Designing a minibinder against a DUF2188 protein

An arginine sits midway along a strand near the end of the target, a bacterial DUF2188 domain-containing protein, offering both a positive charge and a long side chain to pack against. A 91-residue minibinder is modelled alongside that strand. All structures and binding outcomes here are computational estimates, and none has been measured.

Target sequence: MKPEDYSVRKMELAGWPVSLETYRLGDVYHCTISSVDPGARFARADGATQEEAERRALEKATRYLAQTRRFAAP

Starting binder: GRYPFSVTAQSDYGPVEVDVDVEVDREGRDWRYRVEIDVGGTTLTQTRITDGSRVVFDFNVPDPNNPSERLDIEVEVRRSANDVDSTVELQ

Here is the predicted structure of the unmutated complex.
Amino acid sequence: MKPEDYSVRKMELAGWPVSLETYRLGDVYHCTISSVDPGARFARADGATQEEAERRALEKATRYLAQTRRFAAP
Amino acid sequence: GRYPFSVTAQSDYGPVEVDVDVEVDREGRDWRYRVEIDVGGTTLTQTRITDGSRVVFDFNVPDPNNPSERLDIEVEVRRSANDVDSTVELQ
């Protein structure tokens, strides 16, 4: 089964630049949220609609980022 | 460098404050990663030397909200060109 309705958009989540990737496999939508740099995956979710998959993934990513800290390190 | 911070995580028995001190220093061709955590007065430290940019430490401590239970705490440390990131999760 091939992914359909593939899209990527970029946004800021809790001060982090993230990439939000969605696609559909059959009747199920998938969403992955990743850091733009260094490209770490923060969350994945699925749903019956794109909006539901995105909402669930954003919720998980927000919880993950609440427990993450970033420090400048020359 | 040395990076102290705190997060509040949730156990089945309530909120848990995890105090963390992450240290990342160059050691020859490798990197020394040291993580110290303090949870409810229990302090644990682990050190690992590796050339990798991602290290995961696992700790086991009493739950401060129910000391008859234990928490498994994962601390991940990631090094990039300009940053050190760390995430704390209860397992």

That arginine is target R70, and it forms a salt bridge with binder D85. Around it, the binder's strand 7 pairs backbone to backbone with target Q67, R69 and F71, while strand 1 lays side chains against the same residues. Below, target residues are always marked as such, and all others are the binder's. Each mutant is built from and compared with the template, the best design so far.

1. Can you tell whether V7→I compromises binding? It does, in the prediction. V7 on strand 1 rests against target Q67, and isoleucine adds just one carbon. The mutant cannot be placed reliably on the target, so there are no new contacts to explain the loss.

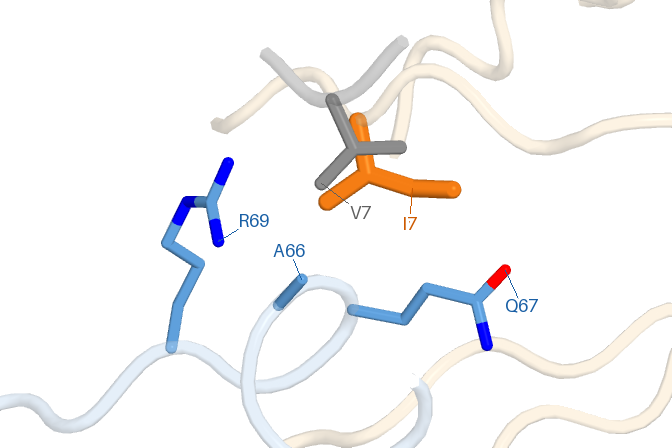
V7→I, with the old side chain in gray, the new in orange, and target A66, Q67 and R69 in blue. Only one of the repeated predictions is pictured each time, with dashes for its possible hydrogen bonds; some don't hold up in repeat predictions, and the text doesn't count them.

2. True or false: T43→V + S86→I + T87→H costs some binding? False; predicted binding improves, and this becomes the template. On strand 7, I86 keeps the backbone bond to target R69 and adds packing against target F71. H87 retains threonine's hydrogen bond to target T68 and also reaches the backbone of target Q67. Position 43 on strand 4 makes no lasting contact, so the strand 7 pair is the likelier cause.

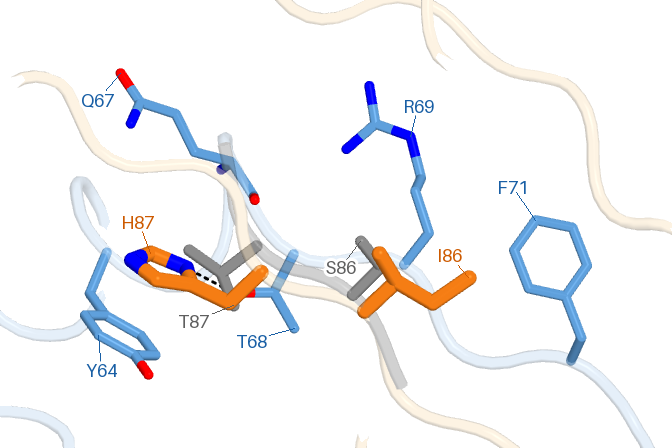
T87→H and S86→I beside target Y64, Q67, T68, R69 and F71.

3. Does D83→Y improve binding? Yes, computed binding is stronger, and Y83 joins the template. This strand 7 position gives up a salt bridge with target R70 but still lies against it. A broad aromatic ring may cover the arginine better than a short acid does, though the contacts alone do not show why.

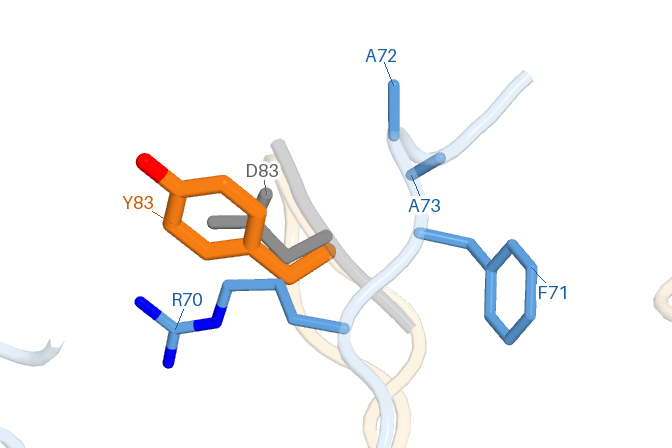
D83→Y beside target R70, F71, A72 and A73.

4. Would you say A9→L compromises binding? No, modelled binding is intact but no better, so the template stays. Leucine on strand 1 settles against target Q67, which alanine only grazes, while H87 stops packing against target T68. The two effects may cancel.

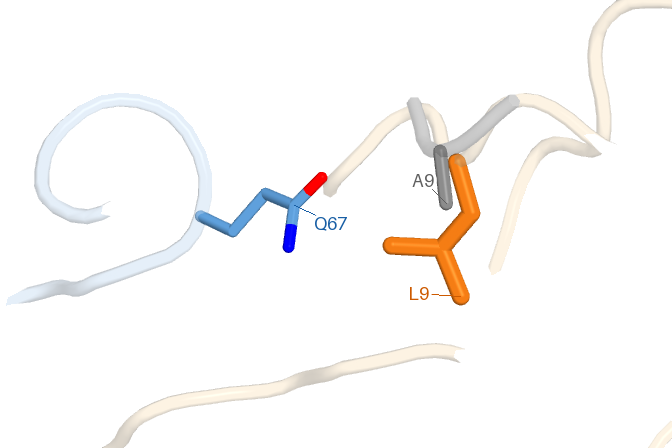
A9→L beside target Q67.

5. True or false: V7→I + A9→L + Y83→F gives up binding? False; predicted binding is retained at about the same level, and the template is unchanged. I7 extends from target Q67 to target R69, L9 meets target Q67, and F83 touches target D37 and P38 as well as the arginine. H87 again loses its packing with target T68, and the added contacts bring no net gain.

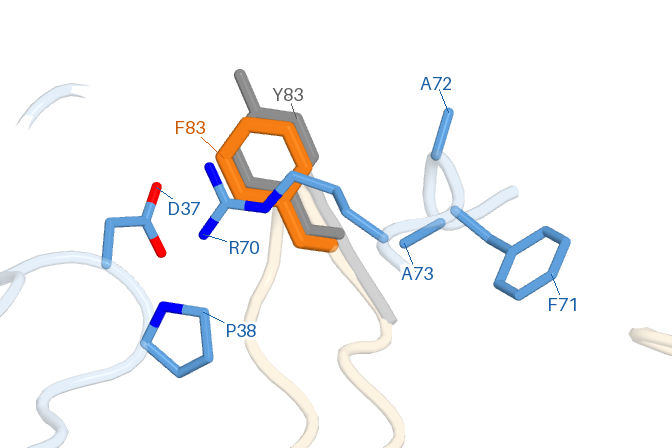
Y83→F with target D37, P38 and R70.

6. Does A9→L + N82→K + Y83→F improve binding? No, it is predicted to be roughly neutral and is not kept. L9 and F83 make the same contacts as in mutant 5, while H87 loosens its hold on target Y64 and T68. In the loop before strand 7, K82 preserves asparagine's bond to target A73, which needs only backbone atoms.

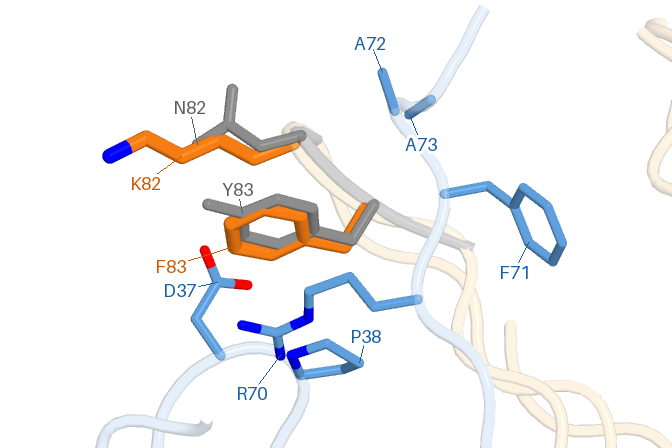
Y83→F and N82→K with target D37, P38, R70 and A73.

7. Can you tell whether T8→Q + A9→V + Y83→D compromises binding? Yes, computed binding is weaker. Position 8 only brushes target Q67 either way, V9 gains contact with it, and D83 still lies against target R70. Since this reverses the helpful substitution of mutant 3, losing the ring is the likeliest cause.

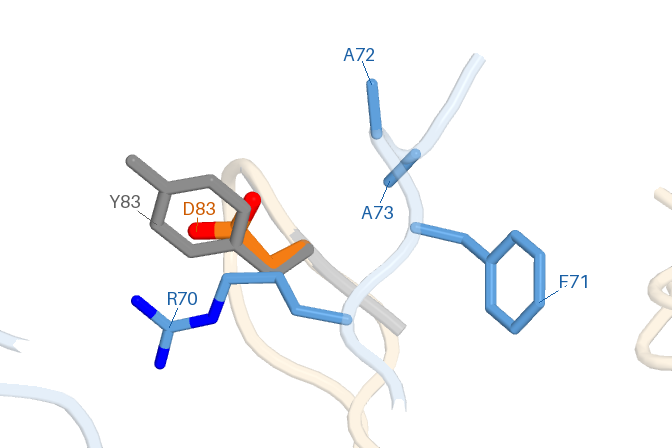
Y83→D beside target R70, F71, A72 and A73.

8. True or false: V7→I + A9→L + I86→S costs some binding? False; it gains predicted binding and becomes the template. I7 spans target Q67 and R69, and L9 leans on target Q67. S86 keeps its backbone bond but releases target F71, and H87 loses packing with target T68. The same strand 1 pair brings no gain in mutant 5, so its value seems to depend on its surroundings. In this template, R78, S80, N82 and Y83 also engage the loop around target D37 and P38.

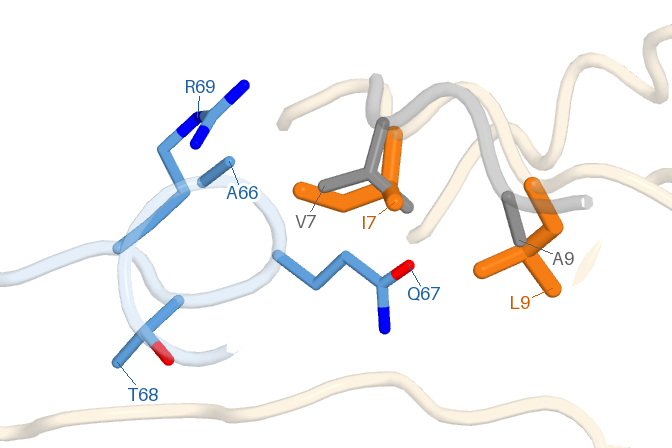
V7→I and A9→L beside target A66, Q67, T68 and R69.

9. Does Y3→I + A81→S + V84→E improve binding? No, it makes modelled binding far worse. The binder shifts: position 3 on strand 1 moves from target F71 to target A40, and position 84 on strand 7 swaps its backbone partner from target F71 to target R41. Loop position 81 loses a faint contact with target A73. Disrupted strand pairing probably explains the drop, but no single substitution can be blamed.

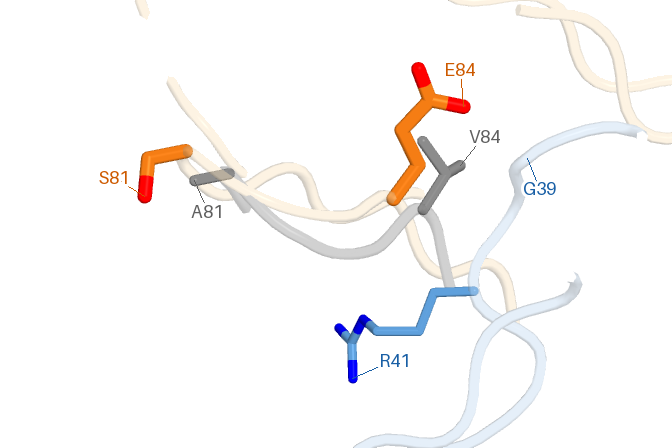
V84→E and A81→S near target G39 and R41, with the old binder laid onto the new pose.

10. Would you say R79→N + D85→L + E89→W compromises binding? Yes, predicted binding suffers. L85 still touches target W16 and P38 and adds target F42 and T68, but an uncharged side chain cannot keep the salt bridge to target R70. Positions 79 and 89, on strands 6 and 7, hardly reach the target, which points toward the lost charge pair.

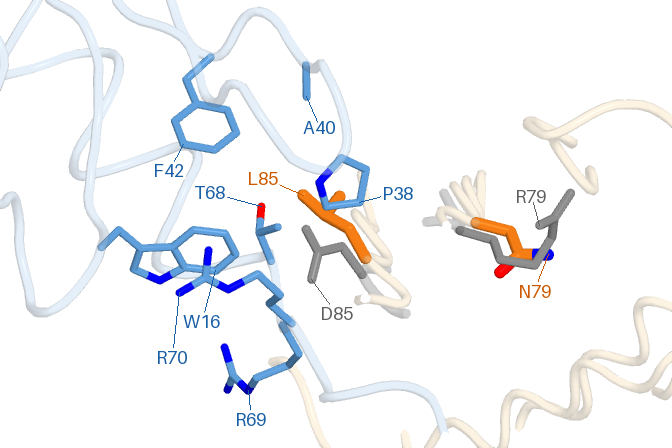
D85→L and R79→N with target W16, P38, F42, T68 and R70.

11. True or false: Y83→I costs some binding? True, and the computed loss is large. Tyrosine lies against target D37, P38 and R70. Isoleucine loses target D37, and neighbouring N82 loses its hydrogen bond to that residue too. A short, branched side chain apparently cannot bridge the target's loop and strand as a ring can.

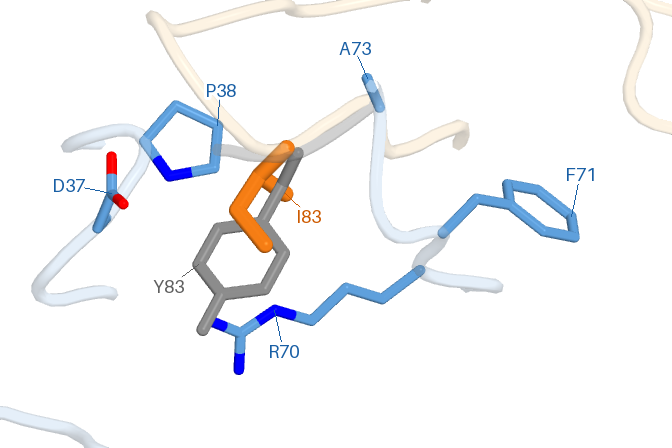
Y83→I with target D37, P38 and R70.

12. Does P4→M + S80→H + V84→F improve binding? No, predicted binding is much worse. Position 4 stays at the fringe of target F71, and F84 adds contact with target A73. In the loop, however, H80 lacks serine's hydrogen bond to target D37, and R78 on strand 6 lets go of target P38, G39 and A40. Histidine may be too bulky here, though it is not tested alone.

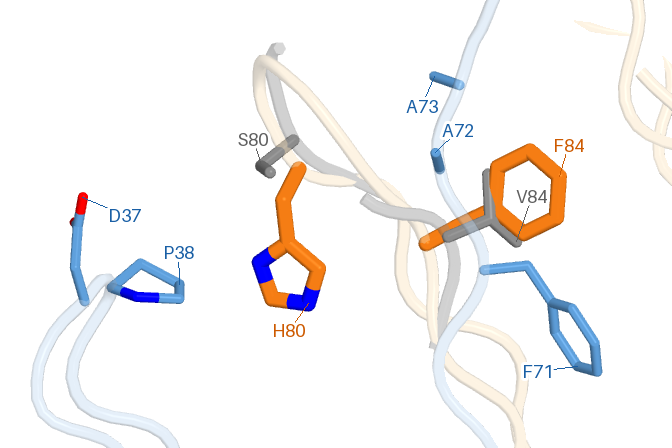
V84→F and S80→H with target D37, P38, F71 and A73.

13. Can you tell whether N82→K compromises binding? It does not; modelled binding is about the same, and the template stands. Lysine drops the hydrogen bond to target D37 but keeps the backbone bond to target A73. R78 leaves target G39 and replaces E76 in bonding to target Y64. The asparagine side chain thus appears dispensable.

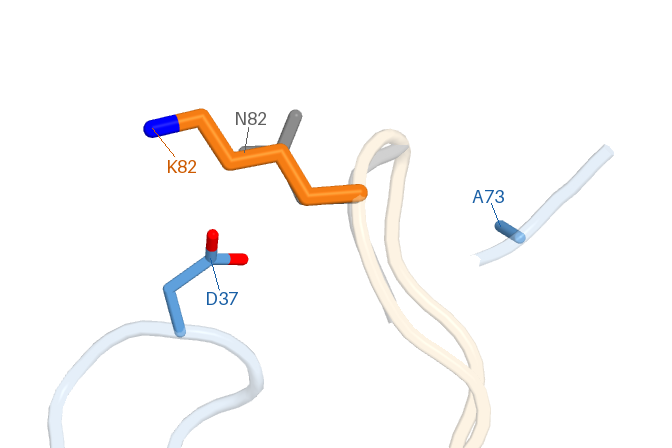
N82→K with target D37 and A73.

14. True or false: D38→Q + S80→N + Y83→F gives up binding? True, predicted binding falls sharply. Position 38 on strand 3 has no stable contact before or after. N80 still bonds to target D37, but positions 78, 80, 83 and 85 all lose target P38, leaving F83 with only target R70. As F83 is tolerated in mutants 5 and 6, suspicion falls on N80 or on the combination.

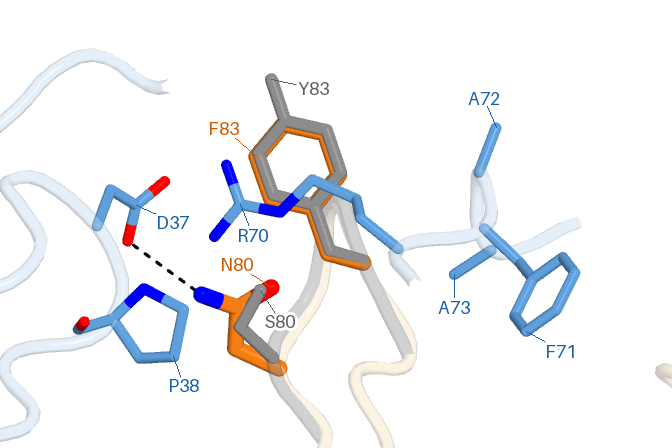
Y83→F and S80→N with target D37, P38 and R70.

15. Does I7→L + S86→R + V88→E improve binding? No, expected binding is far worse. In the template, these positions hold target Q67 and R69 through packing and backbone bonds. The mutant yields no trustworthy bound arrangement, so repulsion between R86 and target R69 is only a guess.

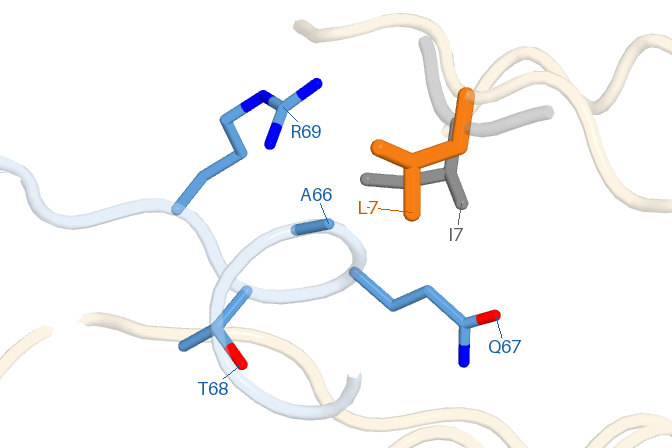
I7→L near target Q67 and R69, with the mutant laid onto the template's pose.

16. Would you say A81→K + N82→L + Y83→E compromises binding? Yes, severely, according to the prediction. K81 remains marginal, and L82 keeps only its backbone bond. E83 forms a salt bridge with target R70, yet both it and S80 lose target D37 and P38. The new charge pair seems a poor trade for the ring and its loop contacts.

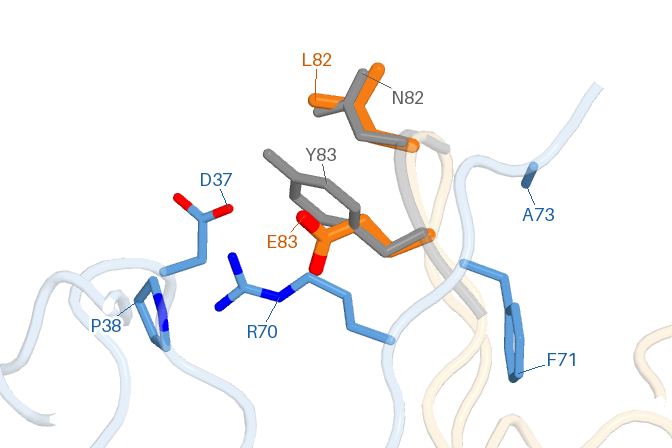
Y83→E and N82→L with target D37, P38, R70 and A73.

17. True or false: V84→L costs some binding? False; computed binding is retained without improving, so valine stays. Leucine preserves the backbone bond to target F71 and adds packing against it. The pairing appears to matter more than the extra surface.

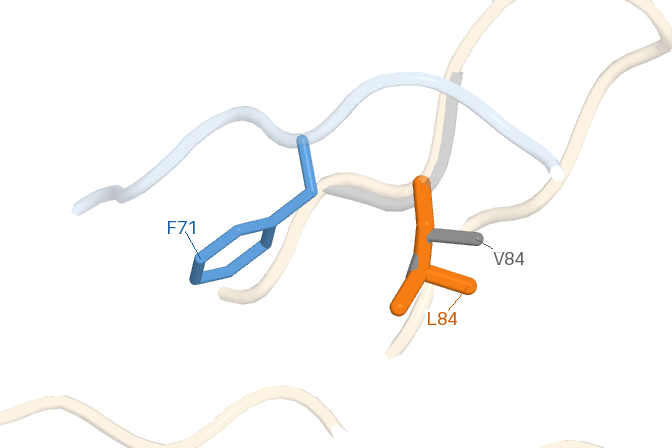
V84→L beside target F71.

18. Does S80→V + V84→Y + E89→Q improve binding? No, predicted binding is far weaker. Y84 gains contact with target A73 and P74, and position 89 stays peripheral. Valine has no hydroxyl to offer target D37, and R78 again leaves target P38, G39 and A40. Like mutant 12, this pairs the loss of S80 with a ring at 84, so either could be responsible.

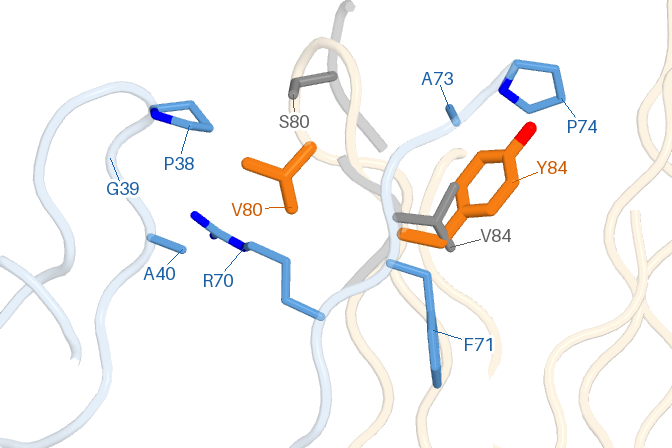
V84→Y and S80→V with target P38, G39, A40, F71, A73 and P74.

The best design overall is mutant 8, which is predicted to bind far better than the start. It carries V7→I + A9→L + T43→V + D83→Y + T87→H.

Final binder: GRYPFSITLQSDYGPVEVDVDVEVDREGRDWRYRVEIDVGGTVLTQTRITDGSRVVFDFNVPDPNNPSERLDIEVEVRRSANYVDSHVELQ

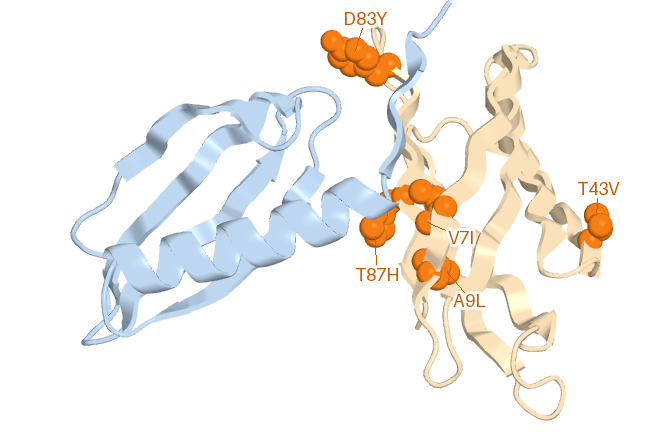
The final complex, with the target in pale blue, the binder in pale orange and side chains that differ from the start as orange spheres.

The predictions favor a binder that pairs its backbone at positions 82, 84, 86 and 88 with target A73, F71, R69 and Q67. Some side chains there can vary, as lysine at 82 and leucine at 84 show. Beside this pairing, Y3 and F5 cover target F71, while I7, L9 and H87 gather around target Q67. Those last three appear in improvements only alongside other substitutions, and I7 alone weakens predicted binding in the starting design.

The predictions also favor holding target R70 together with the loop at target D37 and P38. The best-supported choice is an aromatic ring at 83, preferably tyrosine. Combined substitutions further suggest a small hydrogen-bonding serine at 80 and an acid at 85, with R78 resting on the target's loop. Avoid isoleucine or an acid at 83, be wary of new charges at 84, 86 and 88, and do not trade contact with the target's loop for extra packing at its tail.